The starting design is a 63-residue minibinder that rests two helices against a largely helical surface of a bacterial endonuclease.

Target sequence: MCKLTKWTVYILLCKDSSFYTGITNDLTRRLLQHENGAGAKYTRGRGPFTVIYKALYNNQGDALKEERRIKQLSKSSKIKLTNNYLADKNEKF

Starting binder sequence: QNERLRLRLAIIRLLIEAYKKGDASDSDVDFAKNNFDYFAGRIEDPEIAEEARRRFEEALAQL

Computed backbone of the complex, before any changes:
């Protein structure tokens, strides 16, 4: 709780089934920007969007590193990554 | 919960499309088949489950 501003690495599923990878320190605001056409050039006109992956990092540098790694993955690897994120696991204790 | 399962199944179908384009391996198709069977069986609404199965089988038939 006393950590620096958290950064989110996220993947959006676009209406045309394409994937968008980004980072942000405010996912709620960033999603609104994407929906309103003010997010990224790539996502303009491709809404609505669904978040299919997110991971939290304590600093921007680590989030940027993960963003770069994800952007280099094949489509199949991104699909597996997002499917694992969406897994319905019984992780509550 | 049903929405999350539908999303997973839709994403898994994209593995079959990737395979058709040479962007996925035979083991990725096996992964998609195994995950599809598991999660389609968990959909409570039978009409939604049937549509998901139909769409997945259509994608497989194109291989």
């Amino acid at each position: 709780m006393c950590k620096l501003t958290k950064w989110t690495v996220y993947i959006l599923l676009c209406k045309d089934s394409s994937f968008y990878t980004g980072i942000t320190n405010d996912l709620t605001r960033r999603l609104l920007q994407h929906e309103n056409g003010a997010g990224a050039k790539y996502t303009r006109g491709r809404g609505p969007f669904t978040v299919i992956y997110k991971a939290l990092y304590n600093n921007q540098g680590d989030a940027l590193k993960e963003e770069r790694r994800i952007k280099q993955l094949s489509k199949s690897s991104k699909i597996k990554l997002t499917n694992n994120y969406l897994a319905d696991k019984n992780e509550k204790f | 919960q049903n929405e999350r399962l539908r999303l997973r199944l839709a994403i898994i179908r994209l593995l079959i499309e990737a395979y058709k384009k040479g962007d996925a391996s035979d083991s990725d198709v096996d992964f998609a088949k195994n995950n599809f069977d598991y999660f389609a069986g968990r959909i409570e609404d039978p009409e939604i489950a049937e549509e998901a199965r139909r769409r997945f089988e259509e994608a497989l038939a194109q291989l």

On the binder's first helix, Leu7, Ile11, Leu14 and Leu15 cover a patch formed by target Ser17, Phe19, Thr50, Ile52, Ser76, Ile79 and Leu86. Binder Arg4 hydrogen-bonds to the backbone of target Leu86, while binder Arg8 and Ile12 meet target Asn83. From the second helix, Asp28 and Phe31 reach target Lys80. Every structure and outcome here reflects a computed view of the interface, not a laboratory measurement.

## Round 1: positions 14 and 15

Changing binder Leu14 to Gln and Leu15 to Met is predicted to be deleterious. Both leucines touch target Ile79, with Leu14 also against target Ser17 and Phe19, and Leu15 against target Ser76. The variant cannot be placed reliably. A polar amide and a more flexible chain may cover this patch less well, but their effects cannot be separated.

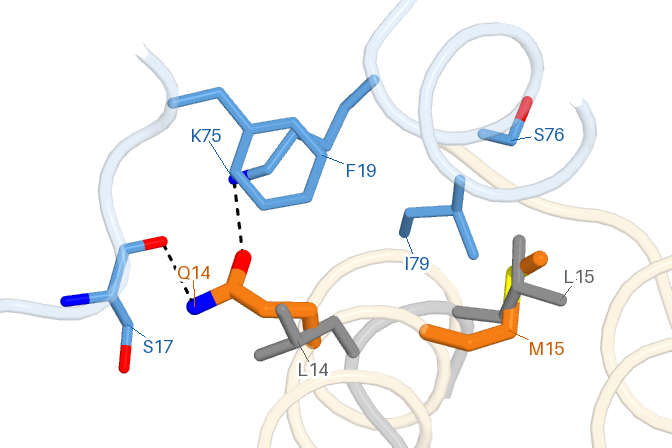
Leu14 to Gln and Leu15 to Met, with old side chains gray, new ones orange, and target Ser17, Phe19, Ser76 and Ile79 blue. These views use one predicted model apiece and draw its polar contacts as dashes; the discussion ignores those that don't recur across predictions.

## Round 2: positions 11 and 38

With binder Ile11 to Leu and Tyr38 to Phe, predicted affinity rises. Position 11 trades target Ile52 and Ile79 for Phe19 and Thr82, while position 38 has no stable target contact either way. Some contacts disappear elsewhere, including binder Arg8's hydrogen bond to the backbone of target Asn83. Leucine's branching may fit better, although neither replacement is tested alone. Both carry forward into the running best.

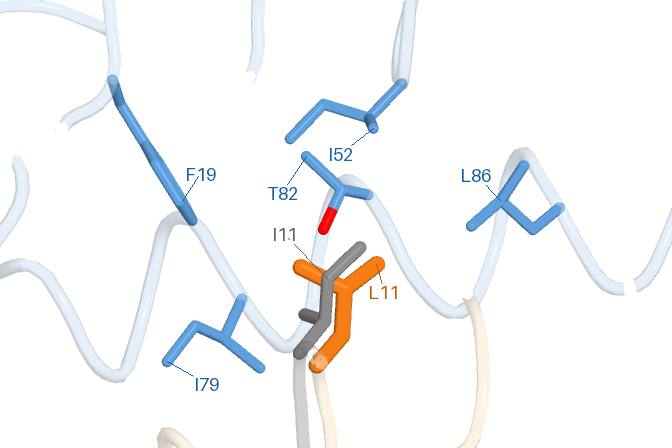
Ile11 to Leu among target Phe19, Ile52, Ile79 and Thr82.

## Round 3: position 35

Binder Asn35 to Tyr is predicted to be strongly deleterious. In the running best, Asn35 hydrogen-bonds to target Asn83, whereas the variant has no dependable docked arrangement. The large ring probably cannot fit where the short amide does.

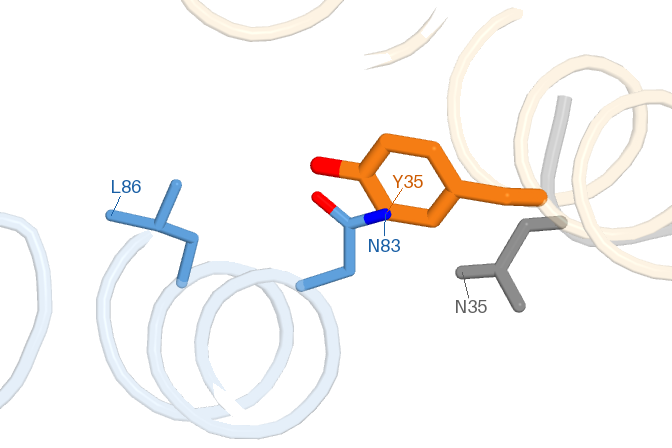
Asn35 to Tyr beside target Asn83 and Leu86.

## Round 4: position 7

On changing binder Leu7 to Gln, predicted affinity falls sharply. Leu7 lies against target Thr50, Ile52 and Leu86, and without it the binder's placement is uncertain. Burying an amide against this mostly nonpolar surface likely costs hydrogen bonds to water with little in return.

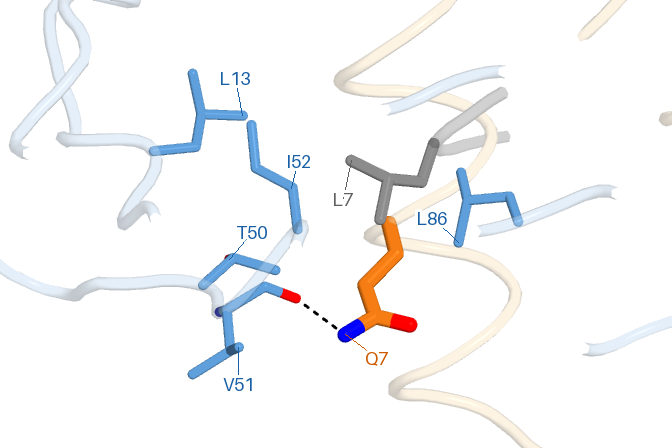
Leu7 to Gln near target Thr50, Ile52 and Leu86.

## Round 5: positions 14 and 44

Together, binder Leu14 to Ala and Glu44 to Gln are predicted to be highly deleterious. Leu14 contacts target Ser17 and Phe19, while Glu44 sits in a loop with no consistent target partner. No convincing complex emerges. Alanine may be too short to reach the target's strands, though the loop replacement could also contribute.

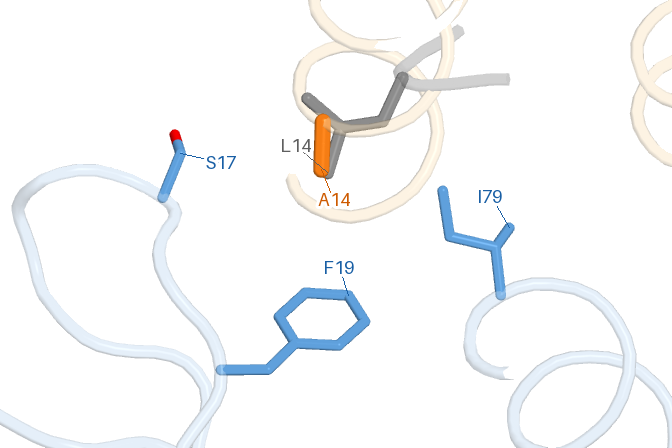
Leu14 to Ala facing target Ser17, Phe19 and Ile79.

## Round 6: position 8

The replacement of binder Arg8 to Gln lowers predicted affinity. Arg8 lies along target Leu86 and Ala87, and the variant's contacts cannot be assigned with confidence. Glutamine remains polar but gives up length and positive charge, either of which may matter.

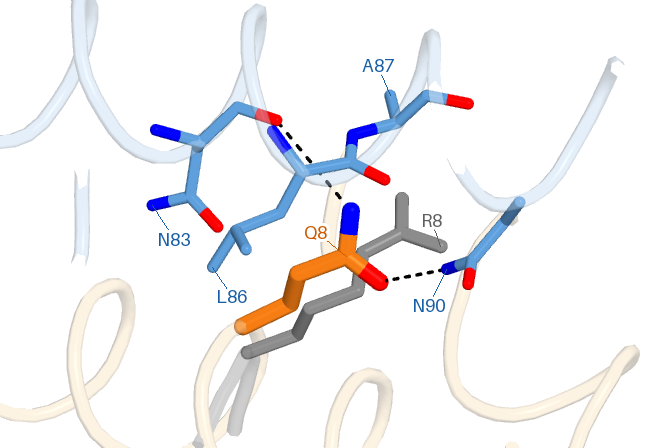
Arg8 to Gln alongside target Asn83, Leu86 and Ala87.

## Round 7: position 12

Shortening binder Ile12 to Val makes predicted affinity fall steeply. Ile12 only grazes target Asn83, yet the variant lacks a well-defined position on the target. So light a contact does not readily explain so large an effect.

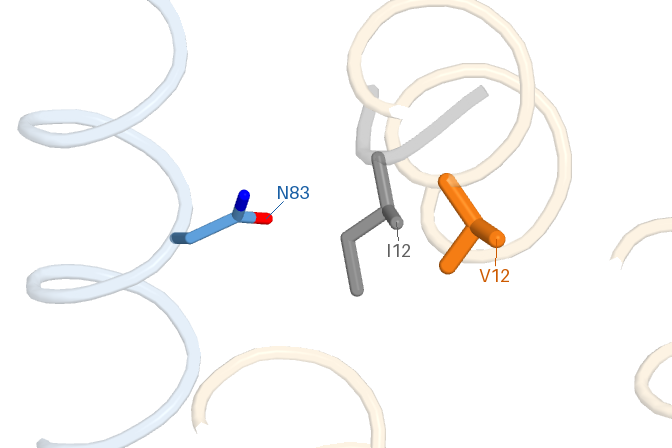
Ile12 to Val next to target Asn83.

## Round 8: position 11

Binder Leu11 to Ser is predicted to be severely deleterious. Leu11 nestles against target Phe19 and Thr82, and the serine variant finds no reliable fit. A small hydroxyl side chain presumably leaves the middle of the interface underfilled.

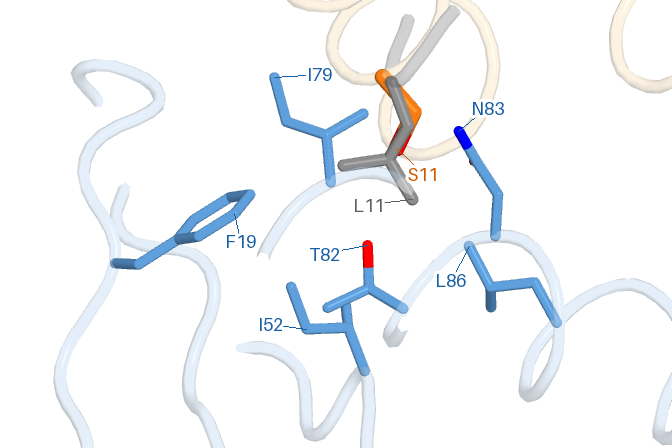
Leu11 to Ser amid target Phe19, Ile79, Thr82 and Asn83.

## Round 9: position 1

After binder Gln1 to Ile, predicted affinity falls far below that of the running best. This terminal residue has no persistent target contact, and the variant's docking is unresolved. The contacts offer no explanation.

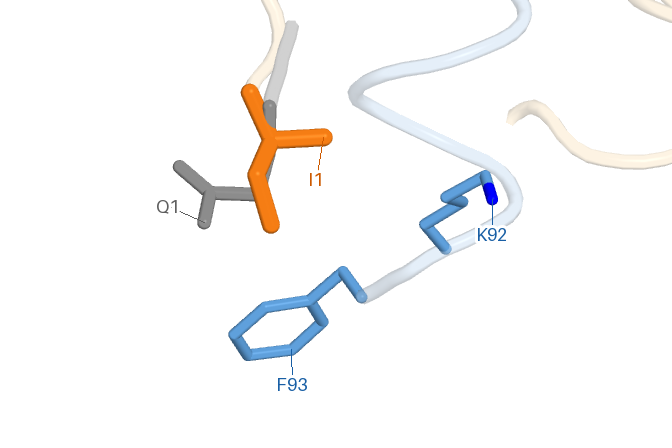
Gln1 to Ile with target Lys92 and Phe93.

## Round 10: position 12

Binder Ile12 to Phe is predicted to be strongly beneficial. Where isoleucine only brushes target Asn83, phenylalanine packs against it, plausibly because a broad ring covers the amide better.

The surrounding contacts also shift. Binder Leu11 gains target Asn83 and loses target Phe19, the backbone of binder Asp23 hydrogen-bonds to target Ser76, and binder Phe39 meets target Glu91. Binder Asn35 loses its hydrogen bond to target Asn83, suggesting that this bond is dispensable and that bulk may be the problem in round 3. Phe12 joins the running best.

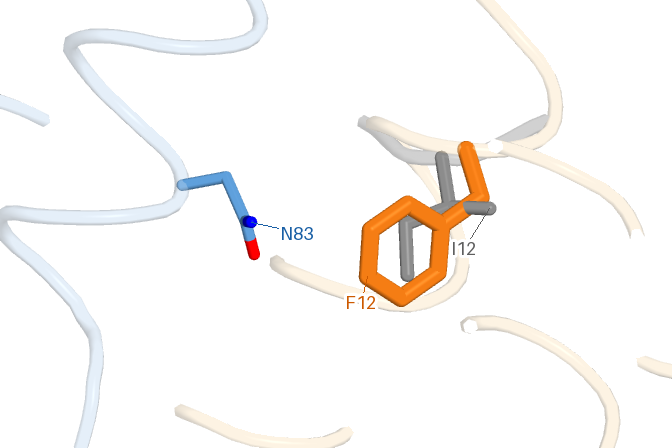
Ile12 to Phe next to target Asn83.

## Round 11: position 12

With binder Phe12 to Asn, predicted affinity falls sharply. The ring's packing against target Asn83 is removed, and the complex becomes uncertain, even though two amides could in principle hydrogen-bond. Taken with valine and isoleucine, this suggests a preference for a large nonpolar surface here.

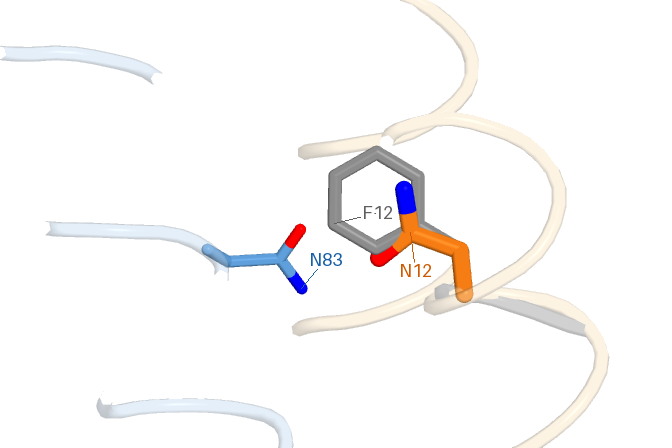
Phe12 to Asn beside target Asn83.

## Round 12: positions 4 and 31

Pairing binder Arg4 to Phe with Phe31 to Tyr is predicted to be highly deleterious. In the running best, Arg4 only skims target Leu86 and Ala87, as Phe31 does target Lys80 and Asn83. The variant has no trustworthy placement. Lost charge, a new ring or an added hydroxyl could be responsible, and these marginal contacts do not say which.

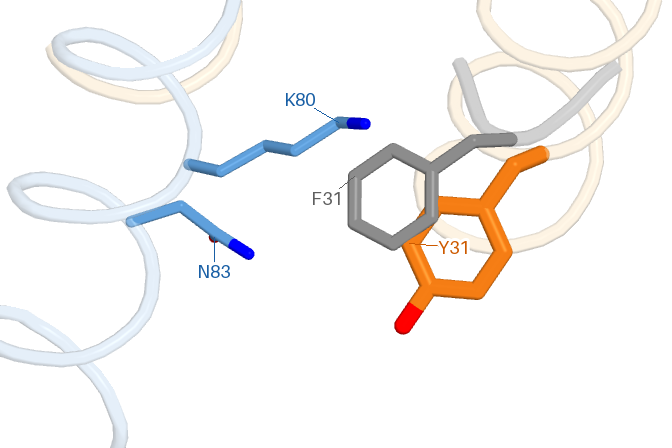
Phe31 to Tyr near target Lys80 and Asn83, with the variant overlaid on the earlier design's pose.

## Round 13: positions 11 and 39

Binder Leu11 to Tyr and Phe39 to Arg bring a large fall in predicted affinity. Leu11 sits against target Thr82 and Asn83, and Phe39 against target Glu91. No credible arrangement replaces these contacts. Tyrosine may crowd the interface, outweighing any attraction between arginine and the glutamate, but neither replacement is isolated.

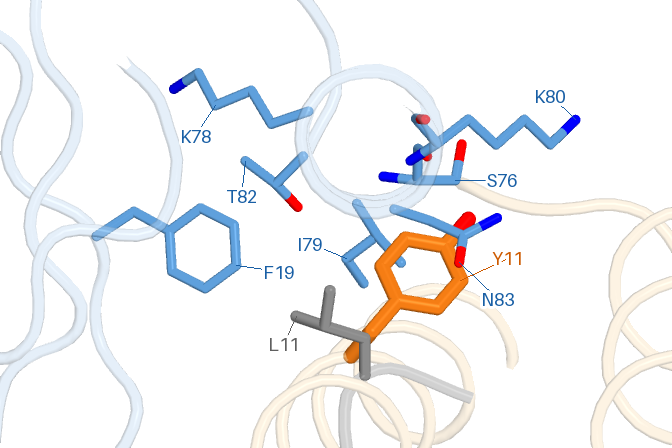
Leu11 to Tyr among target Phe19, Ile79, Thr82 and Asn83, superimposed on the earlier design's pose.

## Round 14: positions 8 and 39

Combining binder Arg8 to Phe and Phe39 to Asn is predicted to be severely deleterious. Arg8 now hydrogen-bonds to target Asn83, lies along target Leu86 and Ala87, and forms a salt bridge with target Glu91, which binder Phe39 also touches. The variant docks ambiguously. Phenylalanine can supply neither polar interaction and asparagine offers less packing surface, so both may contribute.

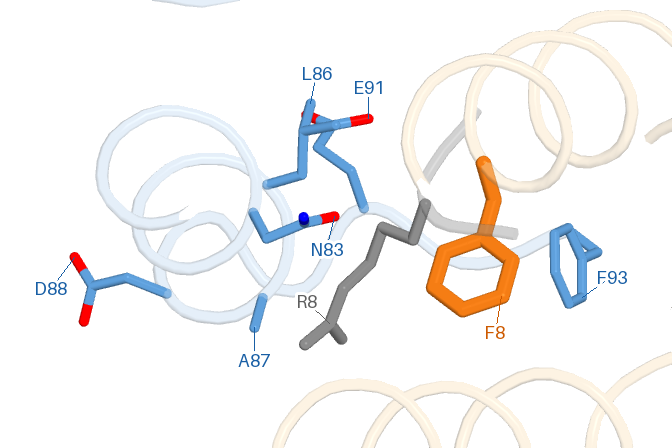
Arg8 to Phe facing target Asn83, Leu86, Ala87 and Glu91.

## Round 15: positions 28 and 31

When binder Asp28 to Gly accompanies Phe31 to His, predicted affinity falls steeply. Asp28 hydrogen-bonds to target Ser76 and forms a salt bridge with target Lys80, which Phe31 touches lightly. The variant's orientation is unclear. Glycine removes the carboxylate and may loosen the helix, although histidine could share responsibility.

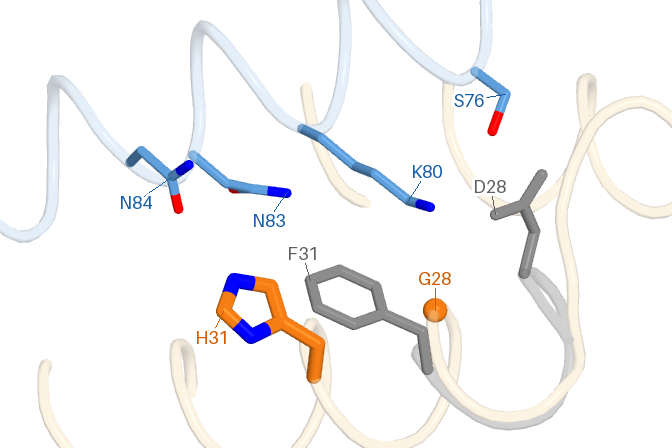
Asp28 to Gly and Phe31 to His near target Ser76, Lys80 and Asn83.

## Round 16: position 31

On its own, binder Phe31 to Gln is predicted to be strongly deleterious. The ring makes only glancing contact with target Lys80 and Asn83, yet the variant yields no reliable complex. Those contacts explain little, and the ring may instead support the binder's own packing.

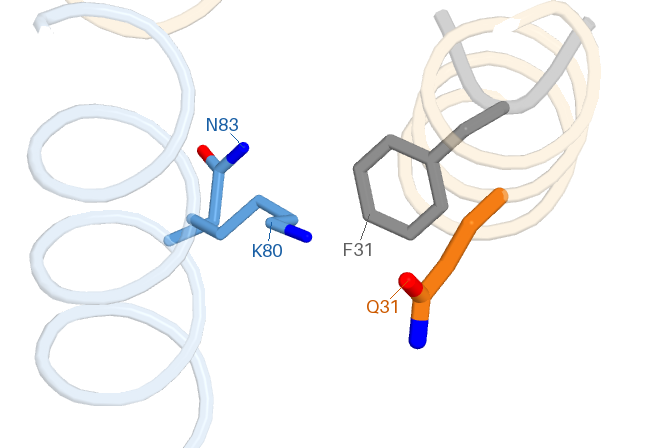
Phe31 to Gln beside target Lys80 and Asn83.

## The overall best and what the target favors

The overall best is the round 10 design, which carries Ile11 to Leu, Ile12 to Phe and Tyr38 to Phe. Its interface is modelled with confidence, and its predicted affinity is far above that of the start.

Final binder sequence: QNERLRLRLALFRLLIEAYKKGDASDSDVDFAKNNFDFFAGRIEDPEIAEEARRRFEEALAQL

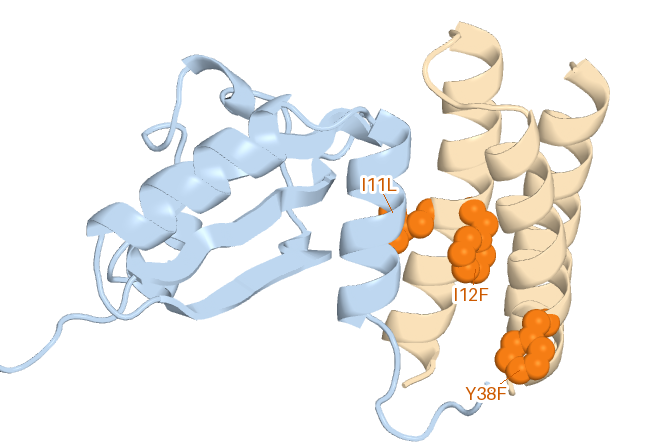
The whole final complex, with the target pale blue, the binder pale orange and side chains that differ from the start as orange spheres.

The predictions favor a nonpolar face on the binder's first helix: Leu7 against target Thr50 and Leu86, Leu11 against target Thr82 and Asn83, and Leu14 and Leu15 across target Ser17, Ser76 and Ile79. The clearest single gain is an aromatic ring at binder position 12, over target Asn83.

Around this face, they favor complementary charges, with binder Arg8 reaching target Glu91 and Asn83, and binder Asp28 reaching target Lys80 and Ser76. Binder Phe31 is worth keeping despite its light contact. Support for binder Leu14, Leu15, Asp28 and Phe39 is less direct, since they change only in paired replacements.

The predictions disfavor polar side chains in place of the nonpolar ones at binder positions 7, 11, 12 and 31, shorter ones at 8 and 12, a bulky ring at 35 and, for reasons the contacts do not reveal, isoleucine at position 1.